Designing a nanobody against a histidine triad protein

The target is a histidine triad (HIT) protein from the Microgenomates group, or possibly one domain of it: MNDCIFCKIVRREIPSDIKKETHNFIVIADIKPSAKTHFLIVSKNHIADITSSTDNLLIEAKNIALKLQKELKLDEFQFRVNWGKLLEVNHLHFHFMANFN

The starting binder is a nanobody (VHH) of 123 residues: QLQLQESGPGLVKPSETLSLTCTVSGGSVNAENSINGWIRQPPGKGLEWIGHINSSGITKYNPSLENRVTISVDTSKNQFSLKLSSVTAADTAVYYCARVHYDEYVRQYSHVRGQGTLVTVSS

Structure prediction before any mutation:
Amino acid sequence: MNDCIFCKIVRREIPSDIKKETHNFIVIADIKPSAKTHFLIVSKNHIADITSSTDNLLIEAKNIALKLQKELKLDEFQFRVNWGKLLEVNHLHFHFMANFN
Amino acid sequence: QLQLQESGPGLVKPSETLSLTCTVSGGSVNAENSINGWIRQPPGKGLEWIGHINSSGITKYNPSLENRVTISVDTSKNQFSLKLSSVTAADTAVYYCARVHYDEYVRQYSHVRGQGTLVTVSS
Repeated sequence: MNDCIFCKIVRREIPSDIKKETHNFIVIADIKPSAKTHFLIVSKNHIADITSSTDNLLIEAKNIALKLQKELKLDEFQFRVNWGKLLEVNHLHFHFMANFN
Repeated sequence: QLQLQESGPGLVKPSETLSLTCTVSGGSVNAENSINGWIRQPPGKGLEWIGHINSSGITKYNPSLENRVTISVDTSKNQFSLKLSSVTAADTAVYYCARVHYDEYVRQYSHVRGQGTLVTVSS
């Protein structure tokens, strides 16, 4: 979608701190972090939300979270998806959060 | 309404430093939860991220350019800038400044990109 902020980030039309890229996702730092470590795992394709996703996308997103835990040597994390009124951007993304202080 | 405008020379000689400024109007250059950055498009190619600076002054640069790039902020002029040293013909591109901001009060993202400015590296 032409006005979607995550689509523009995927296309590199606007700045974002991109940490990692996989087949179907990019991983970016959240601009307004809720924890010391707060990444968004954002689908490359414009998919509105979790109800429109496929099982393979969820598996890939989960594997990204597990790889992030291992690479950062974390002893805790949250892996979260918002839906409905909690969803601020209508483009499939997961939150990866750790180090809550 | 927030707007961005690039300014700077359109022609730069090889080995010299490309210097561009982006003027922010309708908002603060260093607003909390904002990222300001530079992107370029060489002729016939896709967009290439150059780097960005966040509201705390932390910079991140494209690894292929990082030895040559500096991004900085001048809050007194409400501007941010790009310096790219030791340019060659490969640095010829349309250069864009861009910004992403999250406003906590209205819980909304905003994003804007300038119109772009062509910089040609030529003798």

The site lies mostly on target loops: R12 to I18, D30 to K32, and E88 and V89, joined by helical I5 and R11 and strand residue K19. It mixes hydrophobic side chains, such as I14, P15 and I31, with charged ones. Numbering runs sequentially along each chain and follows no antibody scheme.

Every structure and every effect on binding here is computed by a predictive model, and none is measured. Each mutant carries one or more swaps in the binder and is compared with the reference, the best design up to that point.

1. Problem: What does K60D+Y109H, in CDR2 and CDR3, do? Solution: It greatly underperforms in silico. In the reference, K60 forms a salt bridge with target D17, and Y109 rests against target I5, I31 and V89. The mutant cannot be placed reliably, so its contacts are unknown. Aspartate probably repels D17, and histidine offers less hydrophobic surface, but their effects cannot be separated.

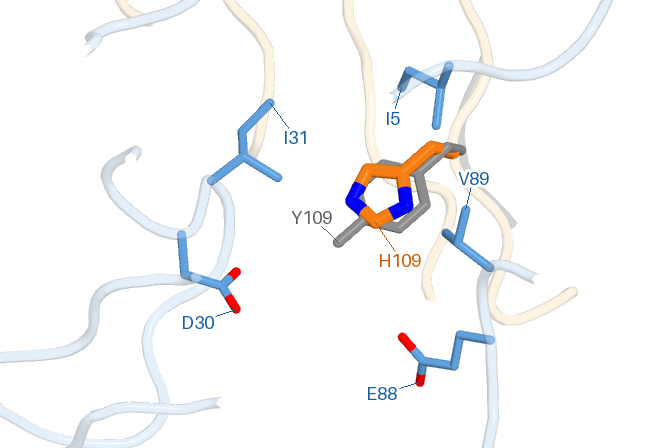
Y109H, with the old side chain in gray, the new one in orange, and target I5, D30, I31, E88 and V89 in blue. The close-ups each come from a single predicted structure, whose polar contacts are dashed; the text follows the consensus of the predictions, so the two can differ.

2. Problem: How does H52L+A98Y+E104W fare? Solution: The calculation strongly disfavors it and finds no dependable binding arrangement. Originally, CDR2's H52 lies against target P15 and D17, while in CDR3 A98 meets P15 and E104 pairs with target K32. Tryptophan cannot keep that salt bridge, leucine has no polar group for D17, and tyrosine may crowd P15.

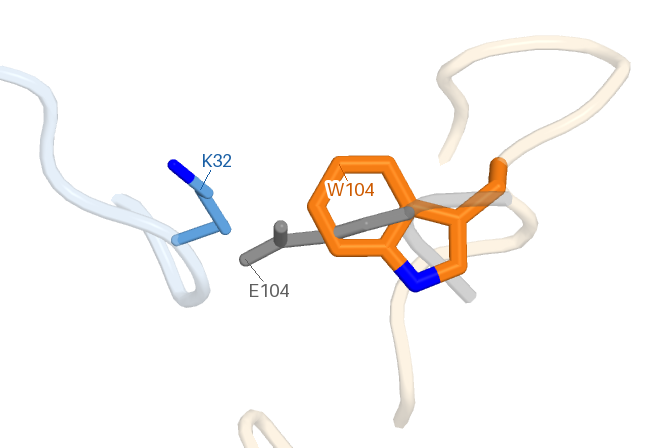
E104W beside target K32, with the mutant overlaid on the reference pose.

3. Problem: What follows from I35V+Y102N, in CDR1 and CDR3? Solution: By the model, binding becomes far less likely. Binder I35 covers target P15 and I31, and binder Y102 touches I31 and K32 while hydrogen bonding to E88. Both swaps shorten side chains and may leave I31 less covered, although the mutant's placement is too uncertain to show this.

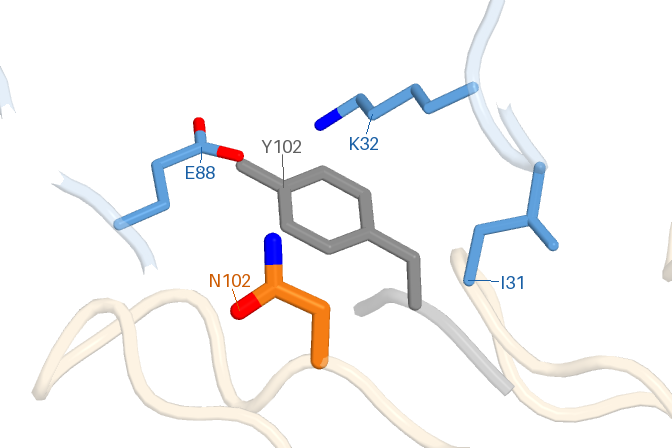
Y102N with target I31, K32 and E88.

4. Problem: How does H111Y, in CDR3, compare with the reference? Solution: It underperforms in silico. The histidine sits against target I5, K8 and I14 and hydrogen bonds to K8. No trustworthy complex emerges with tyrosine, whose larger ring may be hard to accommodate here.

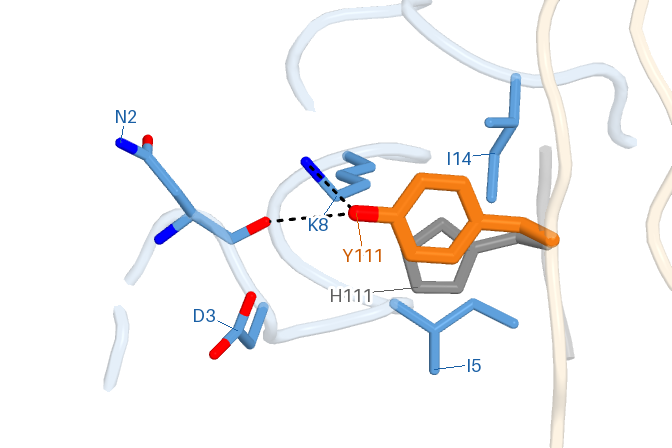
H111Y among target N2, D3, I5, K8 and I14.

5. Problem: What is the effect of S34D, in CDR1? Solution: It is heavily disfavored by the calculation, which leaves the binder's position unresolved. S34 only grazes target I31, so its contacts do not explain the loss. A charge near that hydrophobic residue, or an altered loop shape, could be responsible.

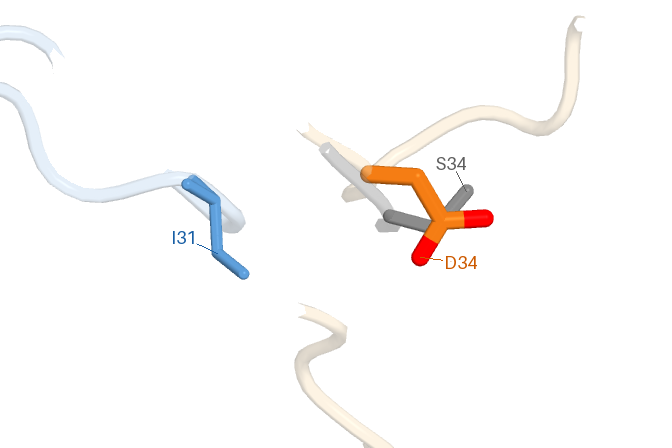
S34D near target I31.

6. Problem: Where does N33M+I35M+A98L stand? Solution: The model finds it much less likely to bind and cannot settle its orientation. In the reference, CDR1's N33 meets target K32, I35 meets P15 and I31, and A98 meets P15. All the replacements are longer, so crowding around P15 is plausible, though no swap is isolated.

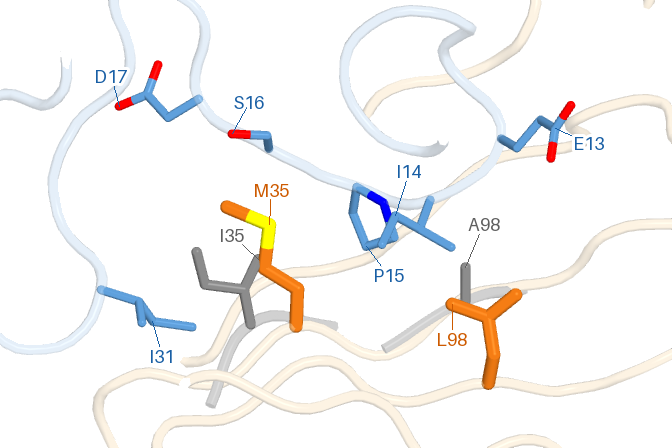
I35M+A98L with target E13 to D17 and I31.

7. Problem: What happens with V100Y+Y109I, both in CDR3? Solution: The mutant underperforms by a wide margin in silico. V100 nestles among target I14, P15 and I31, and Y109 covers the neighboring hydrophobic surface. With no reliable mutant structure, we can only infer that tyrosine is too bulky at 100, that isoleucine reaches too little at 109, or both.

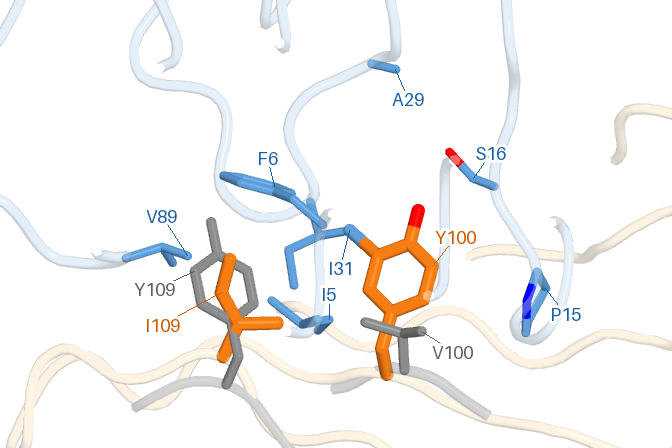
V100Y+Y109I with target residues including I5, P15, I31 and V89.

8. Problem: What does K60E do on its own? Solution: The calculation disfavors it sharply, and no credible pose remains. Lysine pairs with target D17 despite lying near the like-charged target K19. Glutamate might have suited K19, but the result suggests that complementing D17 matters more, which also fits the mutant containing K60D.

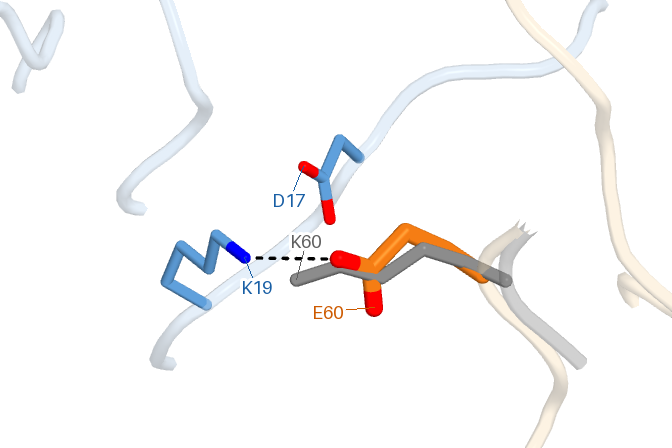
K60E with target D17 and K19.

9. Problem: How does N36E+V100L+Y109N turn out? Solution: It is far less likely to bind, by the model, and its contacts cannot be assigned. CDR1's N36 only brushes target P15, whereas V100 and Y109 both lie on target I31 and its hydrophobic neighbors. Added charge at 36, extra bulk at 100 and a small polar group at 109 could each suit this surface poorly.

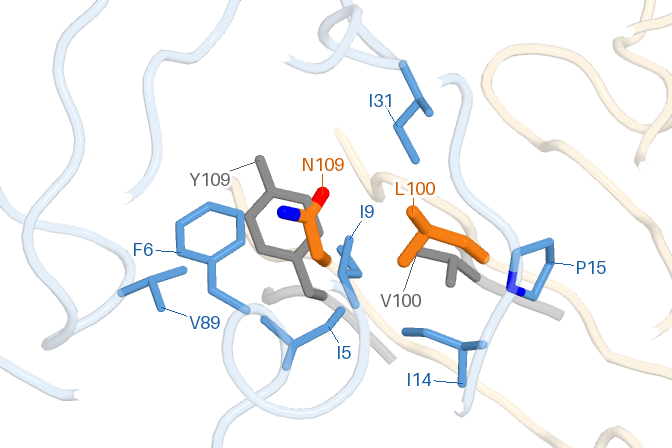
V100L+Y109N with target residues including I5, I14, P15, I31 and V89.

10. Problem: What comes of S34I+I35T+V100I? Solution: It is disfavored by the calculation, with an uncertain binding geometry. S34 has little contact to lose, but I35 and V100 both engage target P15 and I31. Threonine makes 35 smaller and more polar, and the isoleucines enlarge 34 and 100. Any of these may disturb the fit.

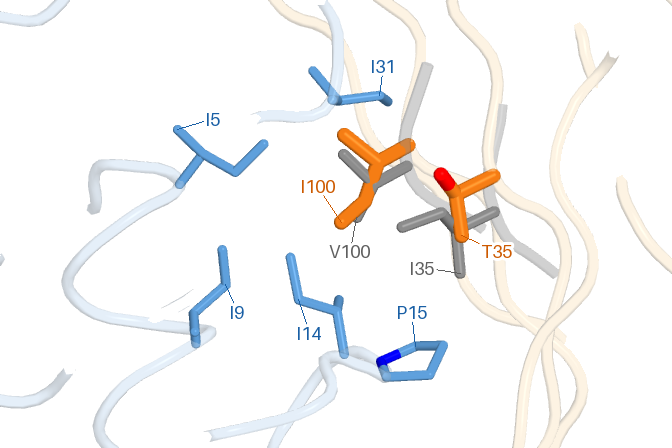
I35T+V100I with target I5, I9, I14, P15 and I31.

11. Problem: How does the model judge G37P+Y109M? Solution: It rates binding much less likely and yields no convincing complex. G37, in CDR1, scarcely reaches target P15, but proline restricts the backbone and could distort the nanobody. Methionine keeps 109 hydrophobic while giving up the ring that lay on target I5, I31 and V89.

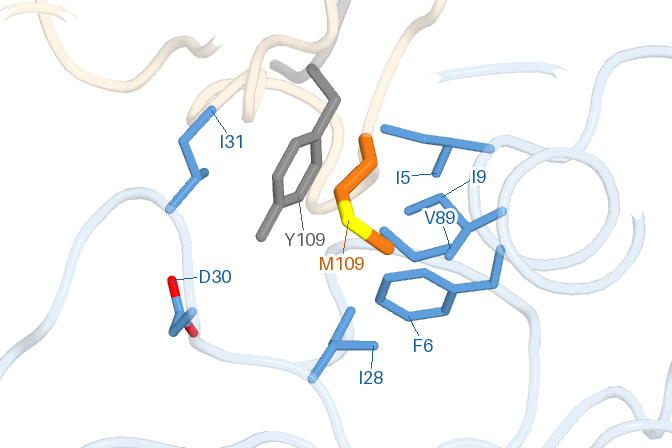
Y109M overlaid on the reference pose, with target residues including I5, D30, I31 and V89.

12. Problem: What does R107I, in CDR3, change? Solution: The mutant underperforms severely in silico and has no well-defined placement. R107 makes only glancing contact with target E88, too little to explain the result. Longer-range attraction to that acid, or support for the CDR3 shape, may be lost.

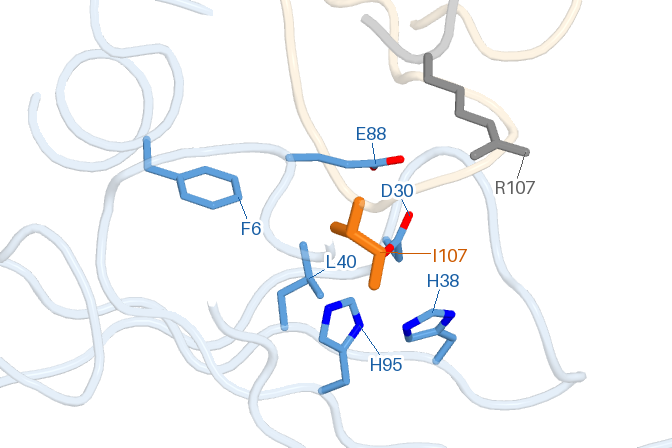
R107I overlaid on the reference pose, with target residues including F6, D30 and E88.

13. Problem: What is the result of H111G? Solution: It outperforms in silico and becomes the reference. The histidine's packing against target I5, K8 and I14 goes, but glycine still hydrogen bonds to K8 through its backbone. In the binder framework, L47 gains contact with target R12, and W49 with target I9 and R12. Removing the side chain may let the binder settle more comfortably, consistent with the setback from the larger tyrosine.

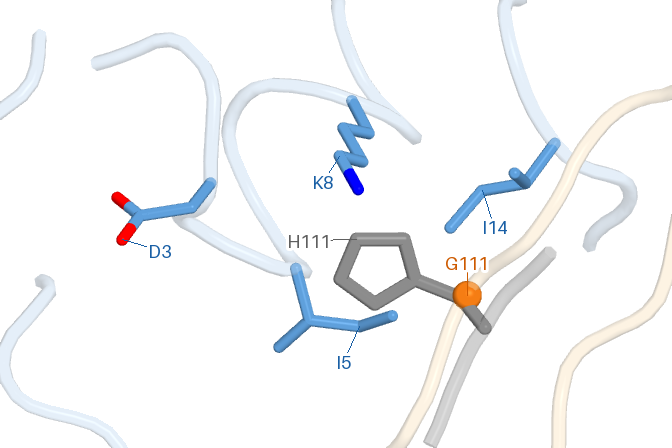
H111G with target D3, I5, K8 and I14.

14. Problem: How does N33T+Y105E, in CDR1 and CDR3, perform? Solution: The calculation favors it, and both swaps are carried forward. N33 only skims target I31 and K32 in the reference, whereas T33 rests on I31, perhaps helped by its methyl group. Position 105 has no consistent target contact before or after. Binder E104 regains its salt bridge with K32, Q108 hydrogen bonds to the backbone of target E88, and Y109 reaches target F6. Framework contacts with target I9, R12 and I14 are lost from W49, L47 and I39, respectively. Neither swap can be credited alone.

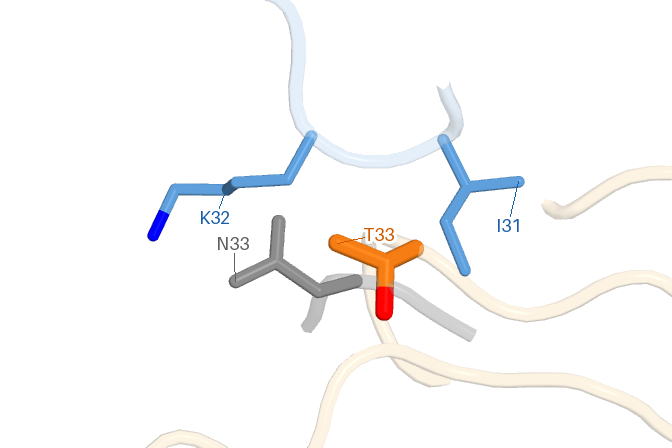
N33T beside target I31 and K32.

15. Problem: What happens with T33Y+V100A+H101W? Solution: By the model it is more likely to bind, and it becomes the reference. Position 33 moves its contact from target I31 to K32, where a ring can lie along the lysine's carbon chain. A100 keeps target P15 but releases I14 and I31, and CDR3's W101, like the histidine, hardly meets I31. Binder Y102 also leaves I31, and the E104 salt bridge and Q108 hydrogen bond disappear. With these losses, the contacts do not readily explain the gain, which belongs to the swaps as a set.

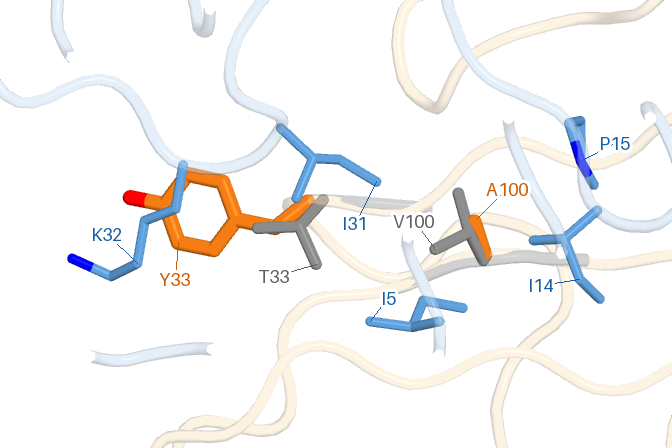
T33Y+V100A with target I5, I14, P15, I31 and K32.

16. Problem: How does I35T+G111R compare? Solution: It is strongly disfavored by the calculation, which cannot position it with confidence. Reference I35 still covers target P15 and I31, while G111 now just brushes target I5 and I14. Threonine may thin the hydrophobic contact, and arginine brings bulk and positive charge to a position near target K8.

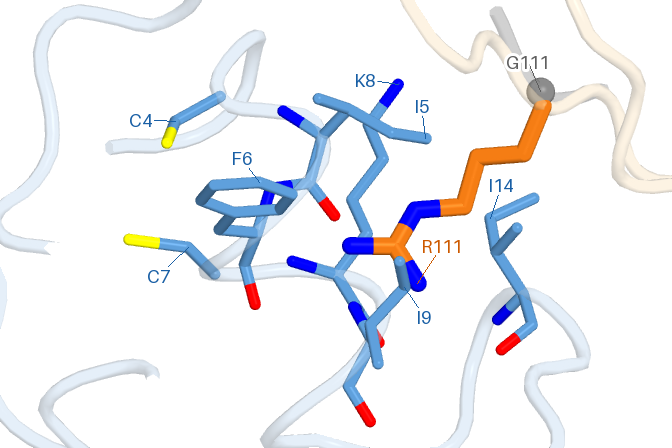
G111R overlaid on the reference pose, with target C4 to I9 and I14.

17. Problem: What does S34R+W101L+G111W do? Solution: It underperforms greatly in silico. Positions 34 and 101 remain at the fringe of target I31. W111 gains packing against target I5, K8 and I14, but binder I35 loses I31 and A100 loses P15. The large ring may prop the binder away from that patch, although the other swaps could contribute.

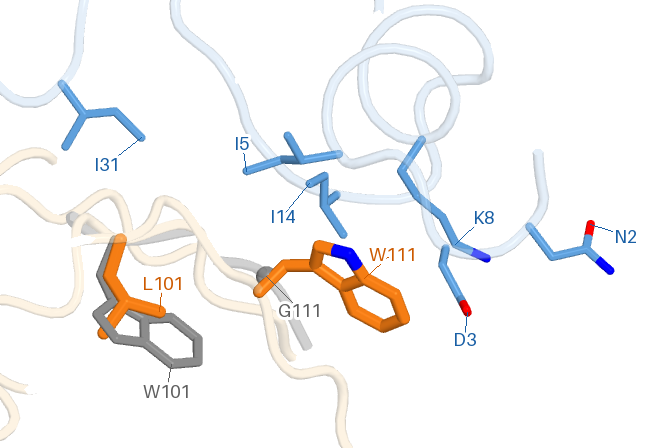
W101L+G111W with target residues including I5, K8, I14 and I31.

The best design overall is mutant 15, which carries N33Y+V100A+H101W+Y105E+H111G relative to the start. It far outperforms the start in silico, and its interface is predicted with confidence.

Its sequence is: QLQLQESGPGLVKPSETLSLTCTVSGGSVNAEYSINGWIRQPPGKGLEWIGHINSSGITKYNPSLENRVTISVDTSKNQFSLKLSSVTAADTAVYYCARAWYDEEVRQYSGVRGQGTLVTVSS

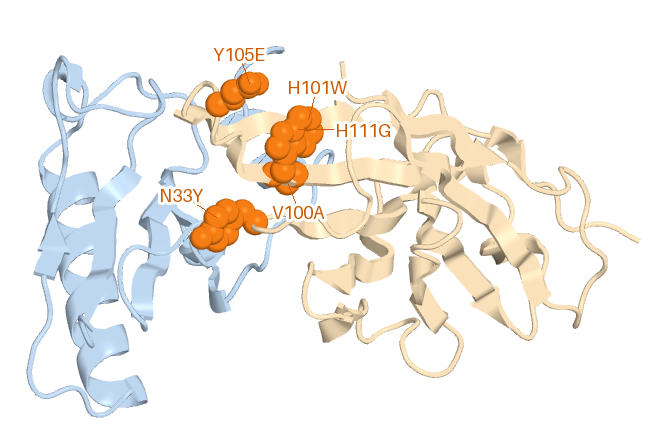
The whole final complex, with the target in pale blue, the binder in pale orange, and side chains that differ from the start as orange spheres.

Against this target, the predictions favor close hydrophobic cover of P15, I31 and V89. Binder I35 spans P15 and I31, a small A100 meets P15, and Y109 lies on D30, I31 and V89 while hydrogen bonding to D30. Every mutant that replaces I35 or Y109, or enlarges 98 or 100, fares worse, though always alongside other swaps.

Around this patch, the predictions favor a positive side chain at binder position 60 to pair with target D17, which H52 also touches. Binder Y33, Y102 and E104 gather around target K32, and the aliphatic framework residues I39 and L47 rest on target E13. At position 111, glycine is preferred to every larger residue tried.

The changes to avoid, by the model, are an acid at 60, bulk at 111, aspartate at 34 and isoleucine at 107. Positions 34 and 107 hardly touch the target, yet the predictions favor keeping their serine and arginine.